# Reading a nanobody's interface with DksA, mutation by mutation

The starting design was a nanobody modelled against the RNA polymerase-binding protein DksA from Oceanidesulfovibrio. Every structure and outcome here comes from prediction, and no affinity was measured.

Target sequence: MEIDTIRQKLDERFRFVREEEDRLRALRAELQEKLMEPAERGQQEQELSQINSEIENLENESVKLREALARADAGSYGMCSSCGRNIESTRLDAIPWTELCIDCAQAQETGA

Starting nanobody: EVQLVESGGGLVQAGGSLRLSCVASGISIASNILAWYRQPPGNERDWVATIQFSLTFYADSVKGRFTVSRDNAKNTLYLQMNSLEPEDTATYYCWDYSKDIWGQGTLVTVSS

Predicted starting complex, target first:
Amino acid sequence: MEIDTIRQKLDERFRFVREEEDRLRALRAELQEKLMEPAERGQQEQELSQINSEIENLENESVKLREALARADAGSYGMCSSCGRNIESTRLDAIPWTELCIDCAQAQETGA
Amino acid sequence: EVQLVESGGGLVQAGGSLRLSCVASGISIASNILAWYRQPPGNERDWVATIQFSLTFYADSVKGRFTVSRDNAKNTLYLQMNSLEPEDTATYYCWDYSKDIWGQGTLVTVSS
Repeated sequence: MEIDTIRQKLDERFRFVREEEDRLRALRAELQEKLMEPAERGQQEQELSQINSEIENLENESVKLREALARADAGSYGMCSSCGRNIESTRLDAIPWTELCIDCAQAQETGA
Repeated sequence: EVQLVESGGGLVQAGGSLRLSCVASGISIASNILAWYRQPPGNERDWVATIQFSLTFYADSVKGRFTVSRDNAKNTLYLQMNSLEPEDTATYYCWDYSKDIWGQGTLVTVSS
């Protein structure tokens, strides 16, 4: 896979993730400013909790995408960070920031 | 035991629509990263779409025509395929990133 294609795919995903983060932060801010009846506060808290969880996931995704871009720049993209072997193309197609091959990913899951 | 079971494949005319289902057991799809792949007859397995938390990603060849979604209550992943072309003919597989588990596949045939 050519480095320019890798960078383009990673940049596209990064931009999409950042846009969704901004959207959710704006929604959170709007929801937090509303005055609610006591019966509605429970639903509001549940919705805020869900939005906060989604923002956290997107923030983690952004970090992983930035790190993957750095690996592409350094020439180590697509190499398993644990064993040094190539990461399966099926994994990189689906999740381009992945750092572990199948074998090493399963070994960490068992060890955890 | 983790299992993924695809269904919904069949014969459809070009321009038609079809919705595939992938029912999961042994895992919760709500927080997992899941993907659809397809294998055209005599060819390698190609990535189609990924759902990752609140985000969805698509291969260029299906963007705008296919939509991946999930129903957490039914623990089911969906692939809505619109504007089908003969080139979409393939066995479609769902795939779990964390466990590296594949379904058995469901055949989609698009006739001209």

Residues are numbered sequentially along each chain, not by an antibody scheme.

The nanobody's CDR2 lay against target helices, with F53, L55 and F57 making nonpolar contacts. Its framework residues Y37 and W47, with T50 of CDR2, covered the target's stretch from T90 to A94. The adjoining target loop, bearing I95, W97 and T98, met I33 of CDR1 and Y97 of CDR3. Binder K63 and K99 formed salt bridges with target E12 and E109, respectively.

Each round tested a mutation against the baseline, the best design up to that point.

## Around the target loop and CDR3

Round 1 tested Y97H, which greatly underperformed the starting design in silico. The tyrosine had rested against target R91, I95 and T98 and hydrogen-bonded to T98. With histidine, the nanobody could not be placed reliably. The smaller, more polar ring probably could not reproduce that combination of packing and reach.

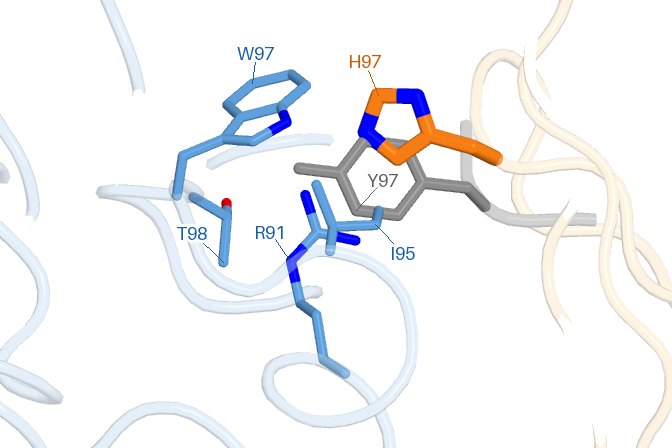
Y97H near target R91, I95, W97 and T98, with the old side chain in gray, the new one in orange and target residues in blue. These views use one predicted model apiece and draw its polar contacts as dashes; the text goes by what most predictions agree on, which may be fewer bonds.

In round 2, A35Y sharply reduced predicted binding. This CDR1 alanine had only grazed target A94, and the variant had no dependable pose. A light contact need not mean spare room, and the tyrosine ring may have been too bulky here.

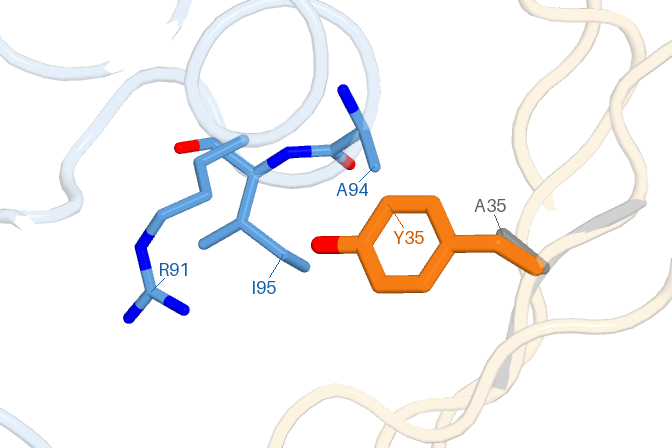
A35Y laid onto the earlier design's pose, with target R91, A94 and I95.

K99H, in round 3, left predicted binding essentially unchanged. The CDR3 salt bridge to target E109 gave way to a backbone hydrogen bond with target Q106, and the pose shifted. Binder F57 and W102 gained contacts with target W97 and T90, respectively, while binder L55 and F57 lost target E20 and F16. These changes may have offset each other, and the baseline kept its lysine.

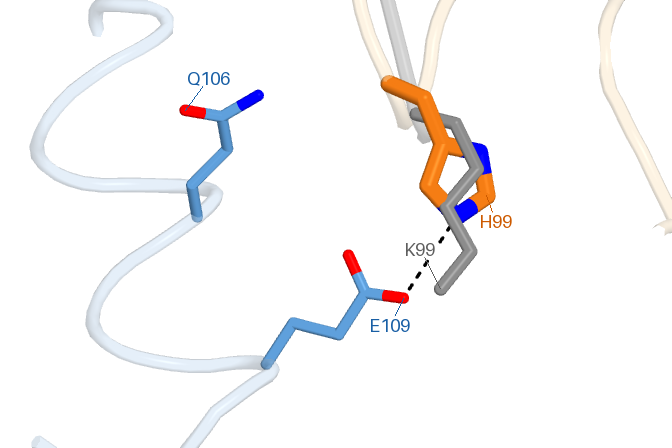
K99H beside target Q106 and E109.

## Where the loop meets the helices

Round 4 introduced Q52E, and predicted binding improved. The CDR2 glutamine had only brushed target E61 and W97, whereas glutamate formed a salt bridge with target R13 and packed against target I95. Those gains apparently outweighed placing a negative charge near target E61. The Q52E design became the baseline.

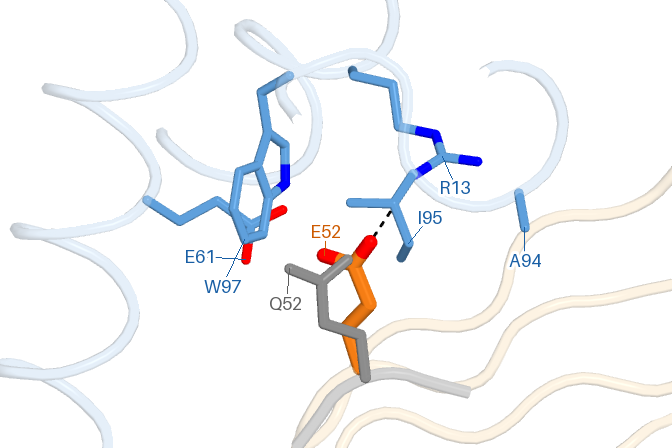
Q52E among target R13, E61, A94, I95 and W97.

In round 5, Y97I underperformed this baseline by a wide margin in silico. No trustworthy pose remained. Isoleucine is hydrophobic, but its short, branched side chain probably substituted poorly for a flat ring against target R91 and I95, and it had no hydroxyl to offer target T98.

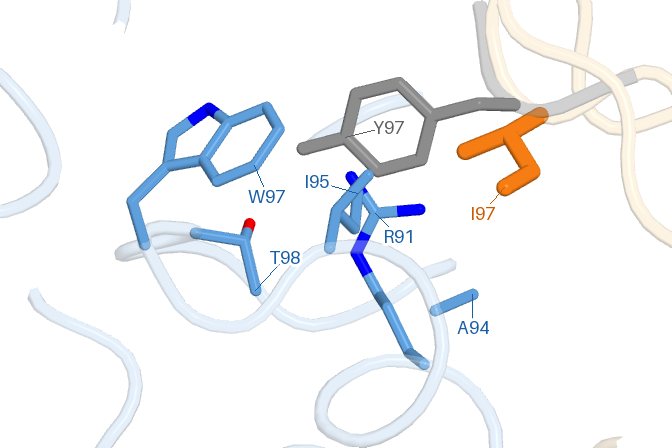
Y97I with target R91, A94, I95, W97 and T98.

I33Y performed on a par with the baseline in silico in round 6. Tyrosine preserved the isoleucine's packing against target I95 and W97 and added a hydrogen bond to target E61. A new hydrogen bond may only repay the cost of stripping water from its partners. The mutation was not kept.

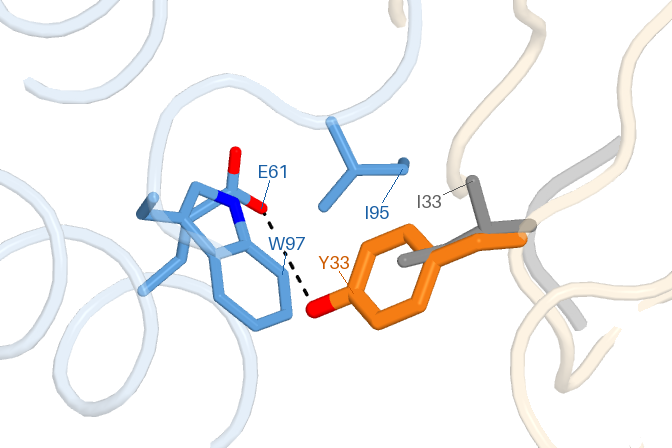
I33Y with target E61, I95 and W97.

With T50Y in round 7, predicted binding fell steeply. The threonine had hydrogen-bonded to the backbone of target A94, and the variant could not be positioned with confidence. Tyrosine also has a hydroxyl, but carries it much farther out, probably too far to serve the same partner.

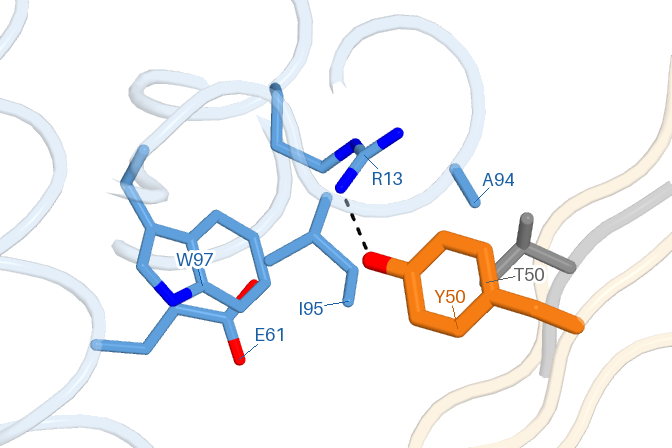
T50Y among target R13, E61, A94, I95 and W97.

## Along CDR3

Round 8 tried Y97M, which strongly reduced predicted binding. The model gave no convincing arrangement to replace the tyrosine's contacts with target R91, I95 and T98. Flexible hydrophobic bulk seemed no more suitable than the branched kind.

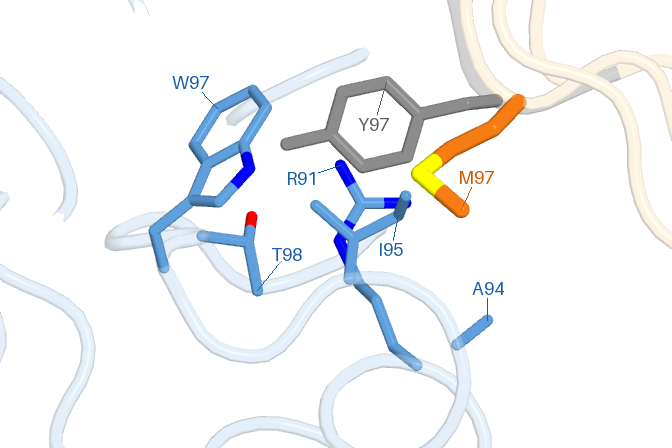
Y97M superimposed on the earlier design's pose, with target R91, A94, I95, W97 and T98.

Y97D, in round 9, underperformed in silico, though less severely than the earlier replacements at this position. Aspartate formed a salt bridge with target R91 and still touched target I95, as binder W95 now did too. However, the contacts with target T98 disappeared, along with those from binder F57 to target F16 and binder K99 to target E109. Pairing with the arginine may have partly compensated for the missing tyrosine.

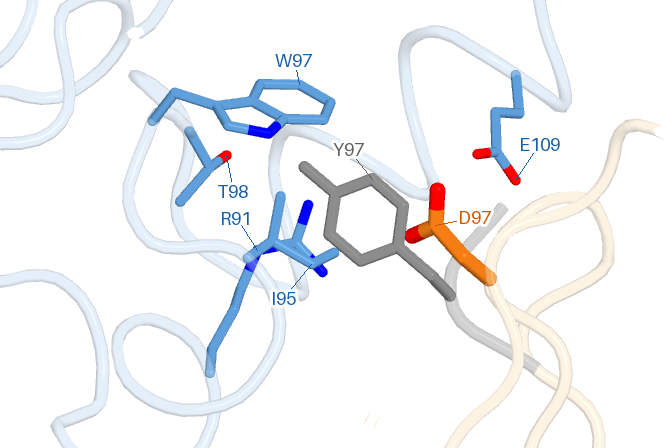
Y97D with target R91, I95, W97, T98 and E109.

In round 10, S98M outperformed the baseline in silico. Serine had made only glancing contact with target E109, and methionine skimmed both E109 and I102 of the target, while binder Y37 lost its packing against target A94. These contacts do not explain the gain. The baseline became Q52E/S98M.

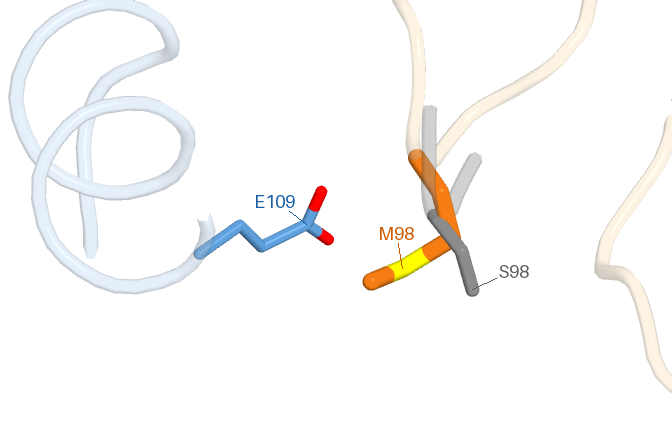
S98M beside target E109.

Y97F reduced predicted binding in round 11. Phenylalanine retained the packing against target R91, I95 and T98, as well as a backbone hydrogen bond to R91 present in this baseline, but lost the hydrogen bond to T98. Because the two side chains differ only by a hydroxyl, this comparison suggests that the bond itself mattered.

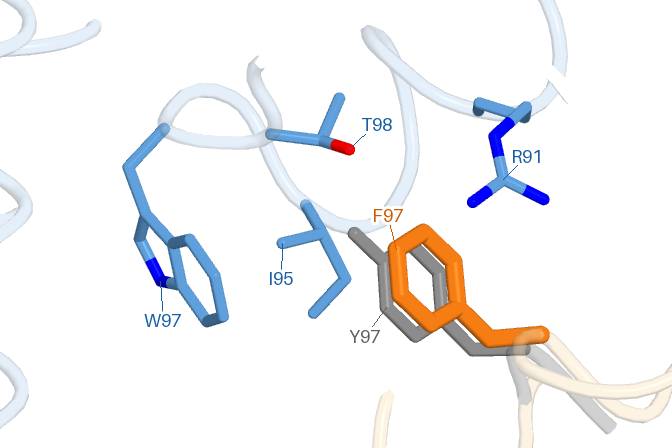
Y97F with target R91, I95, W97 and T98.

## CDR2 on the helical face

Round 12 brought F53S, which underperformed in silico. Phenylalanine had leaned on target N57, whereas serine found no lasting partner. Binder W95 gained contact with target T90, and binder M98 with target A105 and Q106, but these apparently did not make up for the lost ring.

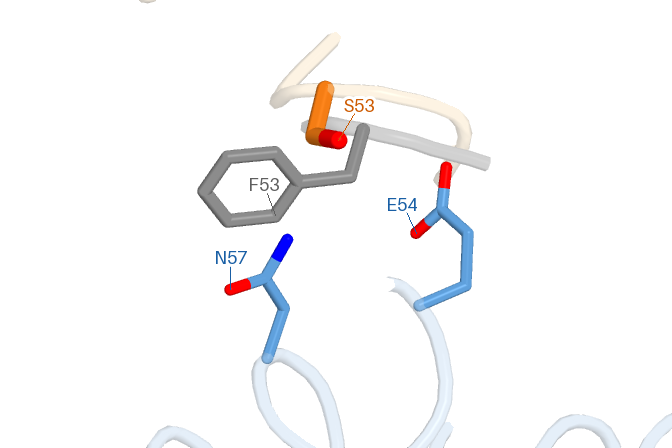
F53S near target E54 and N57.

With L55S in round 13, predicted binding was greatly reduced. In the baseline, this leucine sat against target L58, and with serine the pose became uncertain. A small polar side chain probably left that hydrophobic part of the helical face poorly covered.

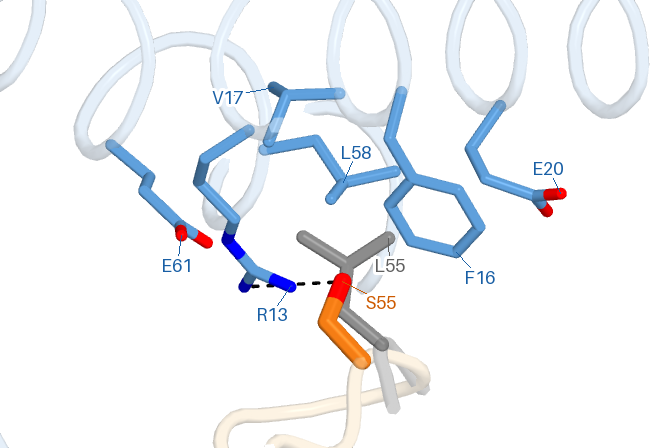
L55S among target R13, F16, V17, E20, L58 and E61.

F57Y improved predicted binding in round 14. The ring stayed against target R13 and F16, and the tyrosine added a hydrogen bond to target E61. Binder L55 also picked up target F16, and binder W95 picked up target T90. The hydroxyl plausibly helped by extending an already well-seated ring, although I33Y had shown that bonding to target E61 did not guarantee a gain. F57Y joined the baseline.

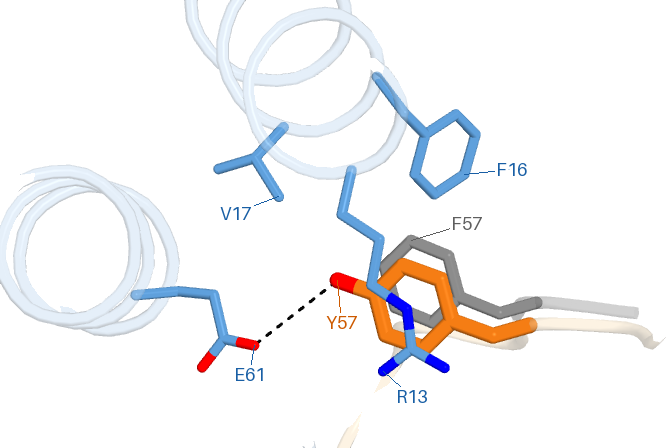
F57Y with target R13, F16, V17 and E61.

## The contacts around target I95

In round 15, T50L heavily underperformed in silico. The baseline threonine hydrogen-bonded to the backbone of target A94 and touched target I95, while leucine yielded no reliable pose. Together with T50Y, this suggests a site suited to a small side chain with a short-reaching hydroxyl.

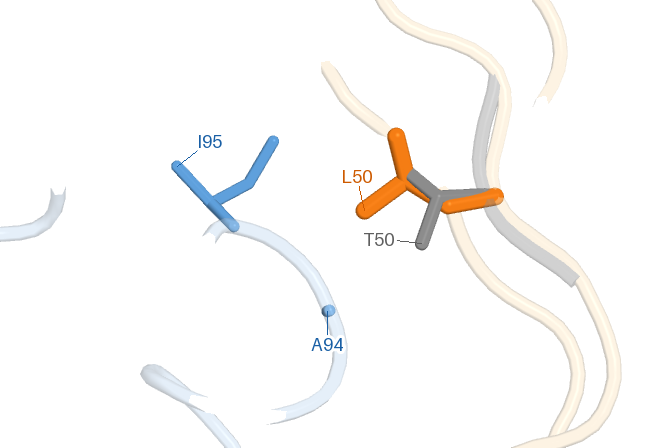
T50L overlaid on the earlier design's pose, with target A94 and I95.

I33P, in round 16, caused a large drop in predicted binding. Isoleucine had packed against target I95, and the proline variant could not be placed with any certainty. Since tyrosine had been tolerated here, the likelier problem was proline's constrained backbone and missing amide hydrogen, which could distort CDR1.

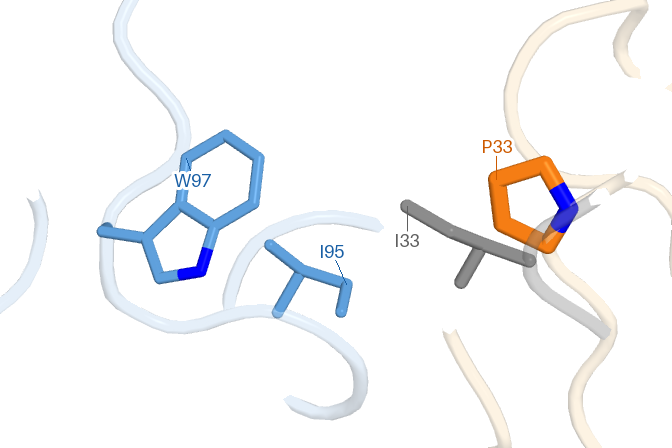
I33P laid onto the earlier design's pose, with target I95 and W97.

## The interface as a whole

The best design was Q52E/F57Y/S98M, which far outperformed the starting nanobody in silico and had a confidently predicted interface.

Final nanobody: EVQLVESGGGLVQAGGSLRLSCVASGISIASNILAWYRQPPGNERDWVATIEFSLTYYADSVKGRFTVSRDNAKNTLYLQMNSLEPEDTATYYCWDYMKDIWGQGTLVTVSS

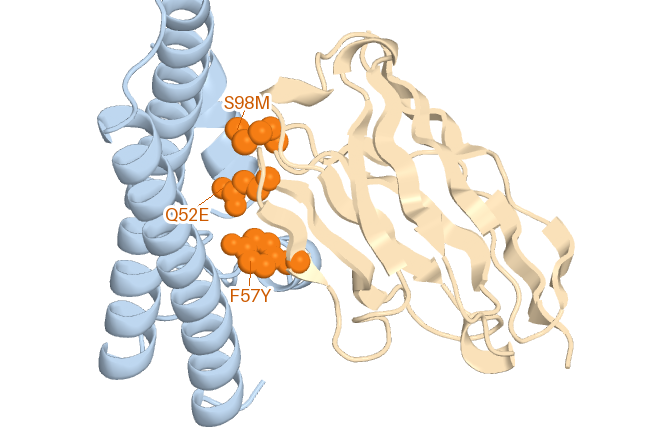
The final complex, with DksA in pale blue, the nanobody in pale orange and the side chains changed by Q52E/F57Y/S98M as orange spheres.

At the target loop and the helix before it, the predictions favor tyrosine at binder position 97, with its ring against target R91 and I95 and its hydroxyl toward target T98. Every replacement tried there underperformed. They also favor threonine at binder position 50 to bond with the target backbone, a small residue at 35, and a packing side chain such as isoleucine or tyrosine at 33.

On the helical face, they favor hydrophobic cover from binder F53 and L55, plus a tyrosine at 57 that both packs and reaches target E61. Glutamate is preferred to glutamine at binder position 52, though the reason is uncertain: its salt bridge to target R13 was absent from the final model, while the like charge of target E61 remained close. In CDR3, methionine is preferred to serine at 98, where it ultimately rested against target E109, and position 99 accepts lysine or histidine.

The binder changes that the predictions argue against are added bulk at 35 or 50, proline at 33, serine in place of the hydrophobic side chains at 53 or 55, and loss of the tyrosine at 97, even of its hydroxyl alone.